Designing a nanobody against ferredoxin

The surface that the binder covers on this ferredoxin, from an Acidiferrobacteraceae bacterium, is built mainly from beta strands, with two short helical stretches and their adjoining loops. Hydrophobic side chains mingle here with acidic and neutral polar ones. Every structure and binding effect described below comes from computation, and none has been measured.

The target sequence is: MTEWVDVVEKNTIEVGEVFVVELEGTDVAIFNVSGEFYAIQDICTHDGSEISTGCVFEHVIECPHHGAQFDIRTGAVLQAPAYEAIRTFPVRVEKGMIQVLNDDGSR

The starting binder, a nanobody (VHH) of 113 residues, is: DVQLVESGGGLVQPGGSLRLSCAASESFSFSIQAAWYRQGPGEQRELVAVILRTGRTHYADSVKGRFTISRDNAKNMVYLLMSNLRPEDTAVYYCNRGIGGPWGQGTQVTVSS

Predicted complex (target, then binder):
Amino acid sequence: MTEWVDVVEKNTIEVGEVFVVELEGTDVAIFNVSGEFYAIQDICTHDGSEISTGCVFEHVIECPHHGAQFDIRTGAVLQAPAYEAIRTFPVRVEKGMIQVLNDDGSR
Amino acid sequence: DVQLVESGGGLVQPGGSLRLSCAASESFSFSIQAAWYRQGPGEQRELVAVILRTGRTHYADSVKGRFTISRDNAKNMVYLLMSNLRPEDTAVYYCNRGIGGPWGQGTQVTVSS
Repeated sequence: MTEWVDVVEKNTIEVGEVFVVELEGTDVAIFNVSGEFYAIQDICTHDGSEISTGCVFEHVIECPHHGAQFDIRTGAVLQAPAYEAIRTFPVRVEKGMIQVLNDDGSR
Repeated sequence: DVQLVESGGGLVQPGGSLRLSCAASESFSFSIQAAWYRQGPGEQRELVAVILRTGRTHYADSVKGRFTISRDNAKNMVYLLMSNLRPEDTAVYYCNRGIGGPWGQGTQVTVSS
């Protein structure tokens, strides 16, 4: 059964920051984008590198290796050389804690 | 494949200080994020301090003002300076990057009068 996993208190991640966690063997990057939290798999779909090492600008994360850009909110590709979206995870804040939905891992 | 080696623990009197160190194998980087956890006798492992990619730090309420996390990205090391130690700080301390992942053996800190 999927369930929400407590990650950290919401004030741990300020606007423009990222927090990385491992959930069931998957690395997940959690971004604070303008006061809203989003979670994407910590991977650049172009070359497999950790996307969390990239530069964040507004809702965009740019891979530091070849400049692929992704929408943090949706995982959508915004700029080549990537052409596949990054997997996203539901995020919520519950009683001051950031929670990520722990998918059953079927994907 | 990943190795984490904590050191610097020991027996100290209440009010004392210790500085913990953590080295990681080259396949494990603290440049994005580094953290210290602790586990007391019969307790669950708890987050003590974290330092983010930006350099900003966050601490558990129980240690705010007494502990300082820092790191040296060039040496791939993370540190925890503990001051004004109390008996309730007695625990095995572990370093890590995030909530999950590999764990080292930890370093024992014992605060006893």

Numbering is sequential along each chain and follows no antibody scheme. Each step makes substitutions in the binding loops (CDR1, CDR2 and CDR3) of the parent sequence, the best design so far, and is compared with it. The starting binder has no reliable placement on the target, so we cannot say what its residues touch.

Step 1, Q33E+R56H, puts an acid at binder Gln33 in CDR1 and a mostly neutral ring at Arg56 in CDR2. The variant is inferior by the score. Its placement is uncertain, though a more negative binder may suit this acidic target poorly.

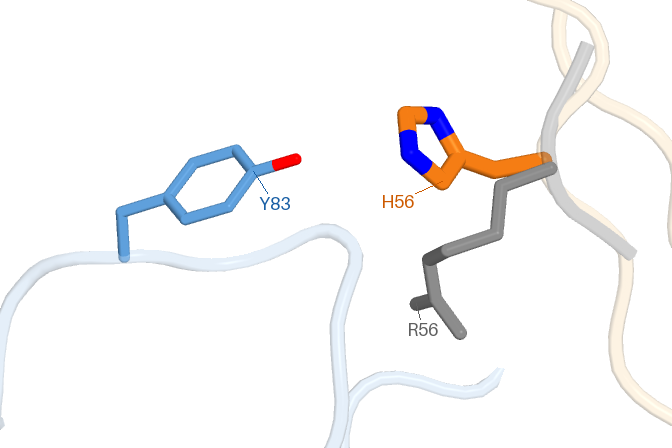
R56H near target Tyr83, with the parent laid onto the variant's pose, the old side chain in gray, the new in orange and the target in blue. Each close-up shows one of several predicted models, with close polar atoms joined by dashes; the description keeps to bonds found in a majority of the models.

Step 2, R56Y, exchanges the same CDR2 arginine for a neutral aromatic residue. The modelled interaction gets weaker. Losing the positive charge could matter, but there is no dependable structure to confirm it.

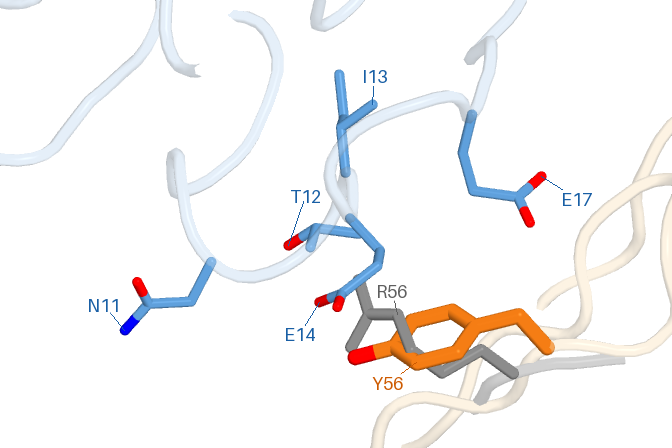
R56Y beside target Asn11, Thr12, Ile13, Glu14 and Glu17.

Step 3, L52H+R53T, makes binder position 52 more polar and removes the charge from its CDR2 neighbor. By the score, the pair is inferior. The binder still has no clear position, and the two effects cannot be separated.

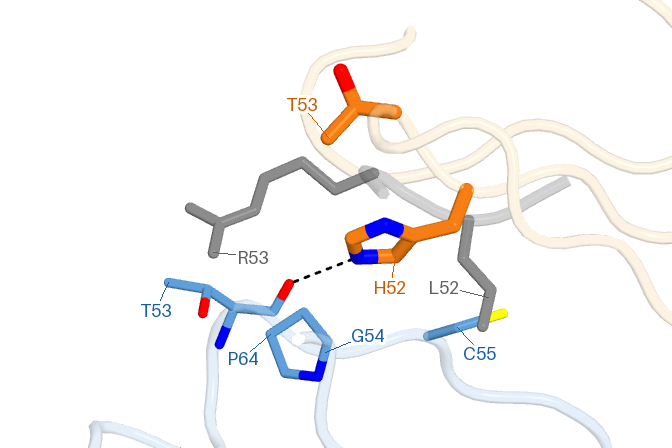
L52H+R53T near target Thr53, Gly54, Cys55 and Pro64, with the parent laid onto the variant's pose.

Step 4, I99T, replaces binder Ile99 in CDR3 with a smaller, polar residue that is also beta-branched. The modelled interaction is about unchanged, and the parent sequence stays. The placement remains unresolved.

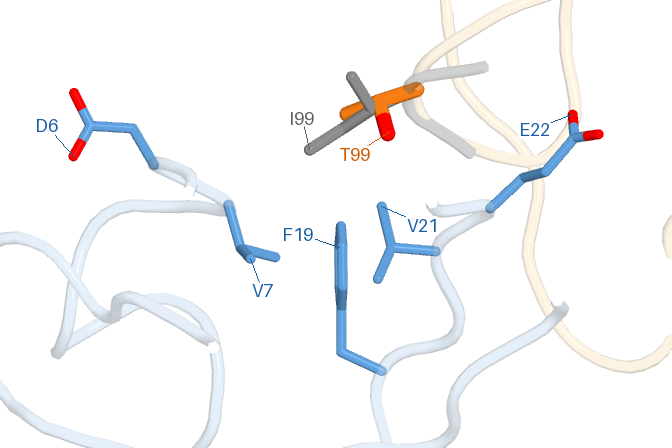
I99T beside target Asp6, Val7, Phe19, Val21 and Glu22.

Step 5, R56K, keeps the positive charge in CDR2 but carries it on an amine. This variant is inferior by the score. No contacts can be trusted, but the result suggests that charge alone cannot replace arginine's reach or its broad hydrogen-bonding group.

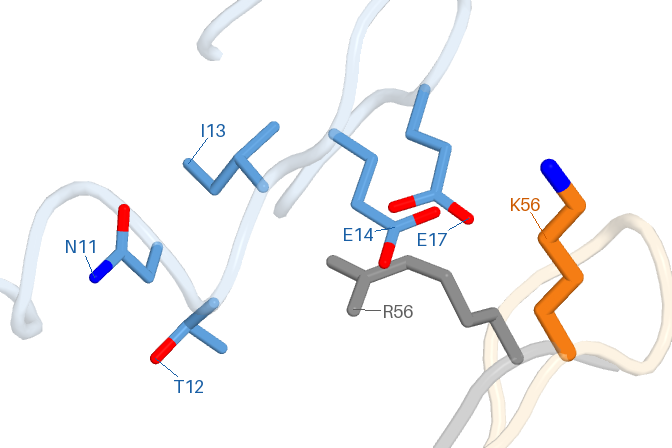
R56K beside target Asn11, Thr12, Ile13, Glu14 and Glu17.

Step 6, Q33F+R97Y, installs aromatic rings at binder Gln33 in CDR1 and Arg97 in CDR3. The modelled interaction weakens. No convincing arrangement of the complex emerges to explain why.

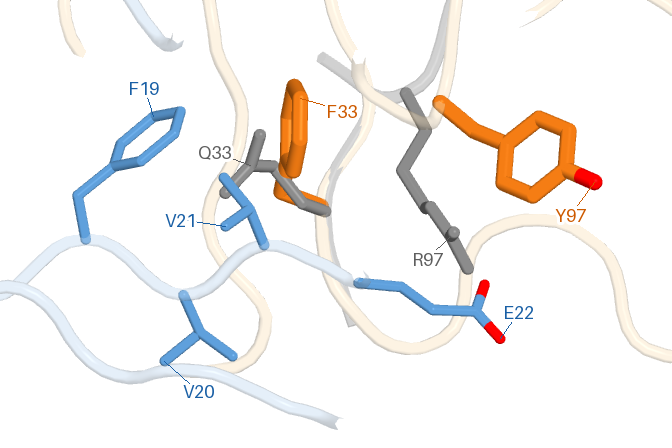
Q33F+R97Y near target Phe19, Val20, Val21 and Glu22, with the parent laid onto the variant's pose.

Step 7, L52Y+I99F, enlarges two aliphatic side chains, in CDR2 and CDR3, into aromatic ones. The result is inferior by the score, and where the rings would sit is uncertain.

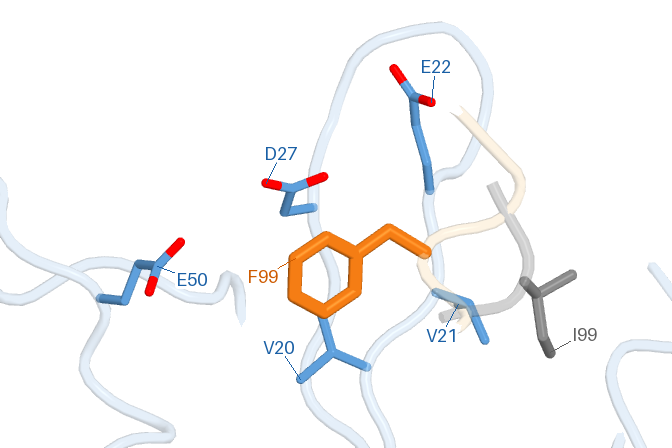
I99F near target Val20, Val21, Glu22 and Asp27, with the parent laid onto the variant's pose.

Step 8, G100P, swaps a flexible CDR3 glycine for proline, whose ring restricts the backbone. A weaker modelled interaction follows, again without a settled placement. The loop may need a shape at this position that proline cannot adopt.

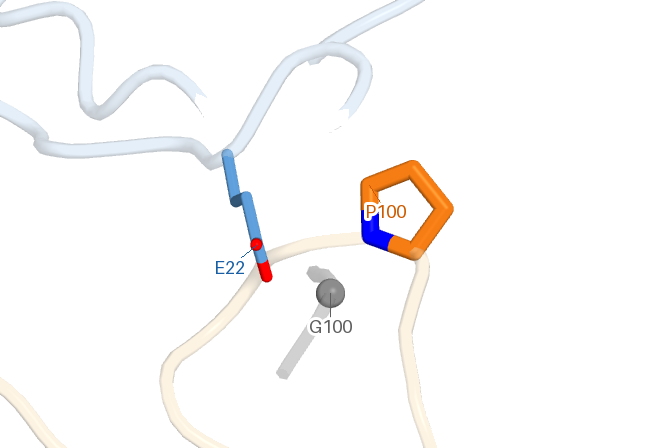
G100P beside target Glu22.

Step 9, Q33V+R56F, turns polar residues in CDR1 and CDR2 into hydrophobic ones. It proves inferior by the score. Contacts offer no explanation, although the outcome agrees with the earlier replacements of binder Arg56.

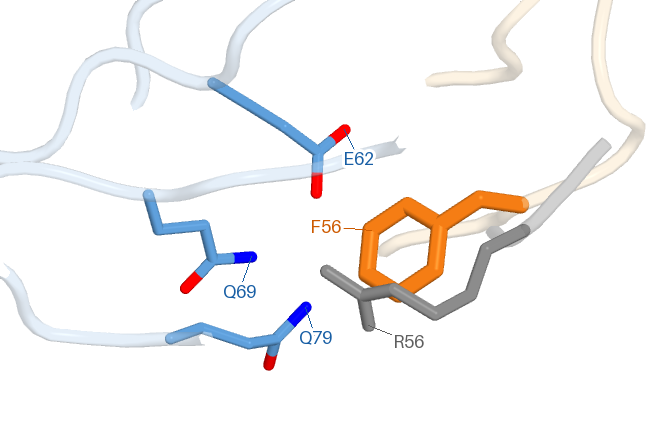
R56F near target Glu62, Gln69 and Gln79, with the parent laid onto the variant's pose.

Step 10, L52Y+H58G, adds a ring at binder Leu52 and removes the side chain of His58, both in CDR2. The modelled interaction gets weaker. With the complex still ill-defined, neither substitution can be singled out.

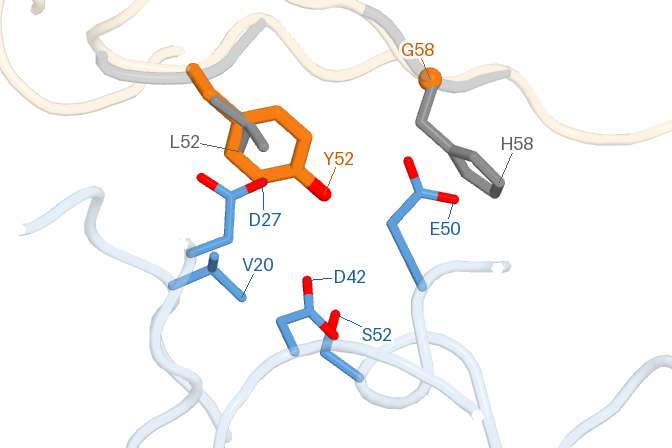
L52Y+H58G near target Val20, Asp27, Asp42, Glu50 and Ser52, with the parent laid onto the variant's pose.

Step 11, I99P, puts proline in place of the CDR3 isoleucine, which has no assignable contacts. The variant is far superior by the score and becomes the parent sequence. The binder now takes a defined position, with its Pro99 resting against target Val7 and Val21. Since threonine here made little difference, and isoleucine was already hydrophobic, proline probably helps by shaping the loop while offering a compact nonpolar ring to the two strand valines.

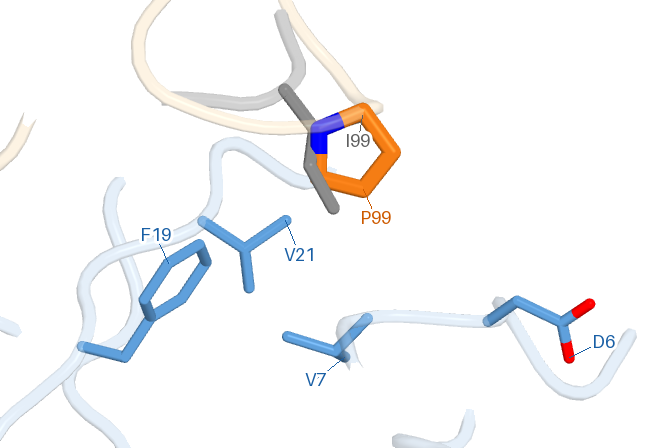
I99P beside target Asp6, Val7, Phe19 and Val21.

Step 12, I32S, shrinks binder Ile32 in CDR1, which lies against target Ser52. By the score the two designs are about level, so the substitution is not kept. The new serine touches target Val20 instead, while binder Gln33 and Leu47 lose their packing against target Val20 and Val8, respectively. A large hydrophobic side chain appears dispensable at position 32.

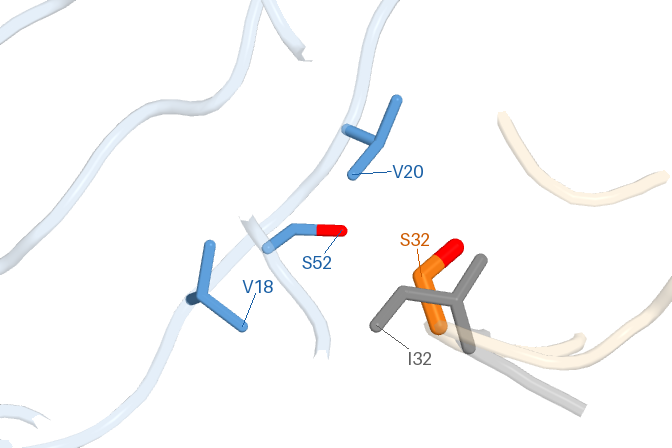
I32S beside target Val18, Val20 and Ser52.

Step 13, R53D, reverses the charge of binder Arg53 in CDR2, which hydrogen-bonds to the backbone of target Ser52, Thr53 and Gly54 and leans on Thr53. The modelled interaction gets much weaker. The binder sits differently, and its Asp53 only grazes target Pro64 and His65. A likely reason is that aspartate cannot donate hydrogen bonds to backbone carbonyls, and that it brings negative charge to an acidic protein.

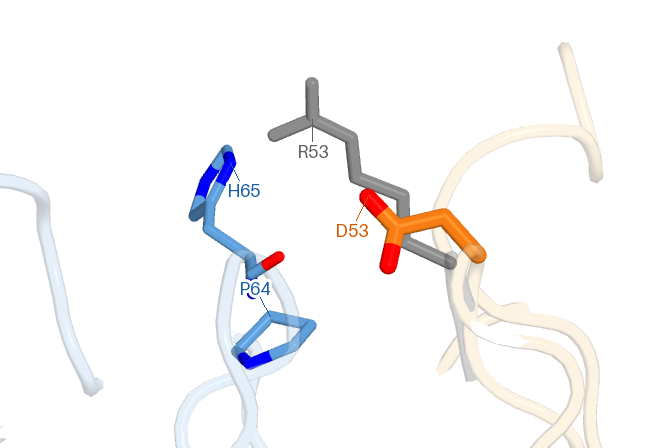
R53D near target Pro64 and His65, with the parent laid onto the variant's pose.

Step 14, I32T+L52Q, makes two binder residues polar: Ile32, which touches target Ser52, and Leu52, which lies against target Glu17 and Phe19. The pair is far inferior by the score, and the binder loses its defined position. Because serine is tolerated at position 32, losing leucine's nonpolar contact with the phenylalanine is the more plausible cause, although L52Q is not tested alone.

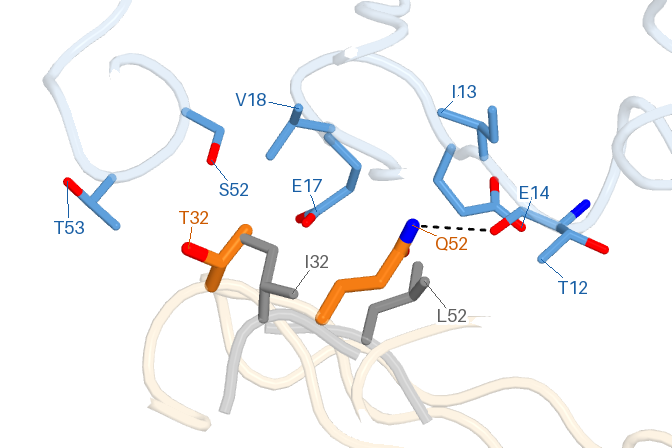
I32T+L52Q with target Thr12, Glu14, Glu17, Val18, Ser52 and Thr53.

Step 15, R97I+G100N, changes CDR3 on both sides of Pro99. Binder Arg97 only brushes target Phe19, and binder Gly100 makes slight contact with target Val21 and Glu22. The modelled interaction becomes far weaker, and no reliable placement remains. Such light contacts do not explain so large a loss; an altered loop shape or the missing positive charge might.

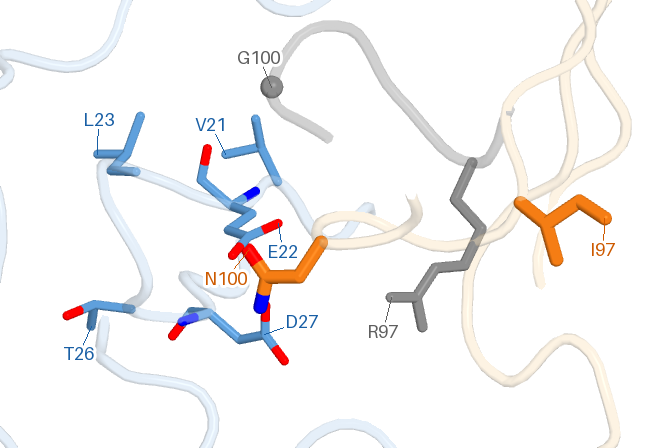
R97I+G100N near target Val21, Glu22, Leu23, Thr26 and Asp27, with the variant laid onto the parent's pose.

Step 16, L52N+H58L, alters two CDR2 residues: Leu52, set against target Glu17 and Phe19, and His58, set against target Asn11 and Thr12. By the score this variant is greatly inferior, and its position on the target becomes uncertain. As in step 14, an amide may be a poor partner for the phenylalanine ring, but leucine could also be a poor match for the polar helical patch.

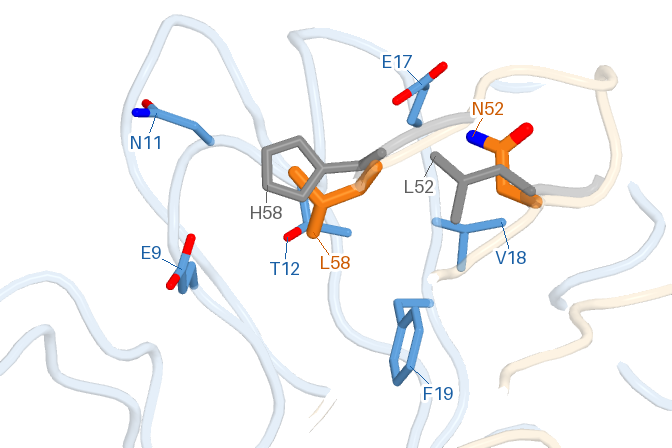
L52N+H58L near target Asn11, Thr12, Glu17 and Phe19, with the variant laid onto the parent's pose.

Step 17, R53K+R97T, replaces two binder arginines. Arg53 bonds to the target backbone from Ser52 to Gly54, whereas Arg97 hardly reaches target Phe19. The modelled interaction gets stronger, and both substitutions join I99P in the parent sequence. Binder Lys53 keeps the backbone hydrogen bonds to target Ser52 and Gly54 and lies against Val18 instead of Thr53, while binder Thr97 still only skims target Phe19.

Elsewhere, binder Ile32 gains contact with target Thr53, and binder Gln33 and Leu47 give up their packing against target Val20 and Val8. Lysine may fit well because it remains a positive hydrogen-bond donor while laying its chain along a valine, but the gain belongs to the pair.

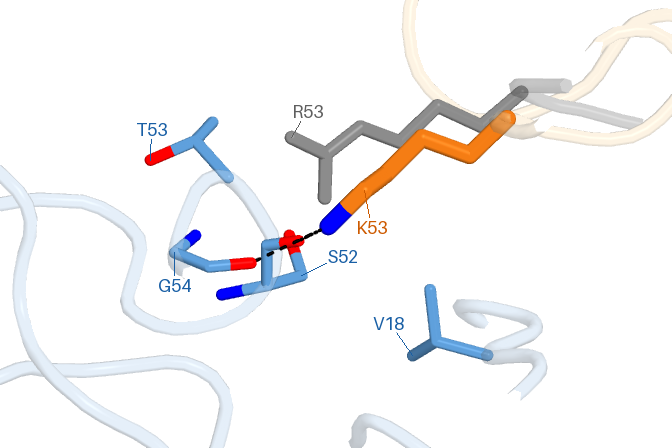
R53K beside target Val18, Ser52, Thr53 and Gly54.

Step 18, I32W+R56Y, brings large aromatic residues into CDR1 and CDR2. Binder Ile32 touches target Ser52 and Thr53. Binder Arg56 hydrogen-bonds to the backbone of target Thr12 and lies against Glu14 and Glu17, forming salt bridges with both. The variant is far inferior by the score. The binder shifts, with its Trp32 against target Pro64 and His65 and its Tyr56 lacking any lasting contact. Loss of the salt bridges is a plausible cause, and tryptophan may also be too bulky for the original site.

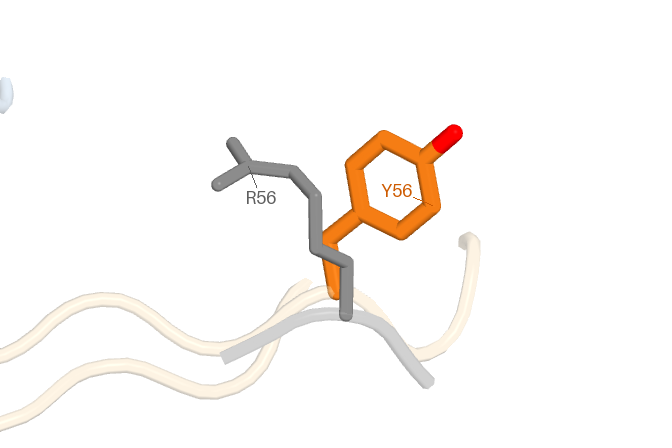
R56Y, with the parent laid onto the variant's pose and no target residue near enough to draw.

Step 19, Q33N+T97R, shortens the CDR1 amide and returns arginine to CDR3. Binder Gln33 rests on target Phe19 and hydrogen-bonds to the backbone of Val20, while binder Thr97 scarcely meets target Phe19. The variant is superior by the score and becomes the parent sequence. Binder Asn33 retains the glutamine's contacts and adds packing against target Val20, and binder Arg97 now forms a salt bridge with target Asp27.

Binder Ile32 also gains contact with target Val20, and binder Lys53 with target Thr53, although binder Thr54 loses a hydrogen bond to target Glu17. Arg97 made no such salt bridge in the step 11 design, so its role seems to depend on the surrounding residues. The shorter amide may allow a closer fit, but neither substitution is isolated here.

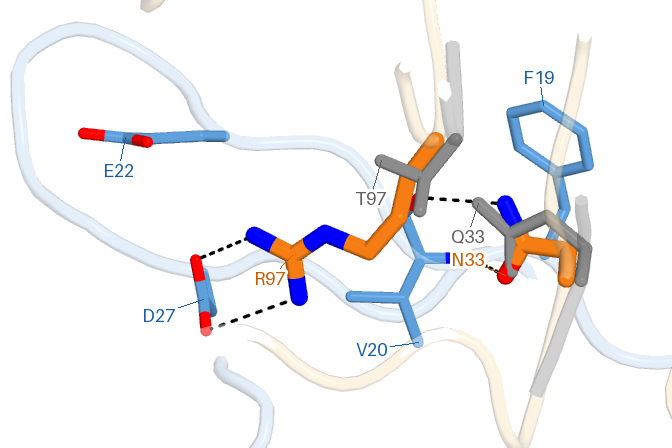
Q33N+T97R beside target Phe19, Val20, Glu22 and Asp27.

The best design overall is that of step 19. It carries Q33N+R53K+I99P, with position 97 back at its original arginine. It is far superior to the start by the score, and its interface is predicted with confidence.

Its sequence is: DVQLVESGGGLVQPGGSLRLSCAASESFSFSINAAWYRQGPGEQRELVAVILKTGRTHYADSVKGRFTISRDNAKNMVYLLMSNLRPEDTAVYYCNRGPGGPWGQGTQVTVSS

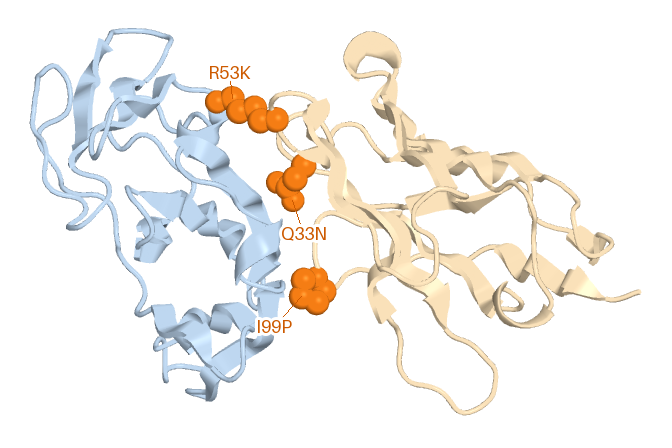
The whole final complex, with the target in pale blue, the binder in pale orange and the side chains that differ from the start as orange spheres.

The predictions favor a binder that lays compact side chains on the target's hydrophobic strand residues. The clearest case is proline at binder position 99, against target Val7 and Val21. Nonpolar leucine at position 52 covers target Phe19, and a short amide at position 33 touches target Phe19 and Val20 while bonding to the backbone. Binder Val50 and His58 complete the cover at target Thr12, and position 32 accepts either isoleucine or serine.

Around this center, the predictions favor positive hydrogen-bond donors: arginine at position 56 for target Glu14 and Glu17, lysine at 53 for the backbone of target Ser52 and Gly54, and, in the final setting, arginine at 97 for target Asp27. They disfavor an acid at 53, proline at 100 and every tested replacement of binder Arg56, even lysine. Polar residues at 52 and added aromatic bulk in the loops also look best avoided, though that evidence comes mostly from paired substitutions.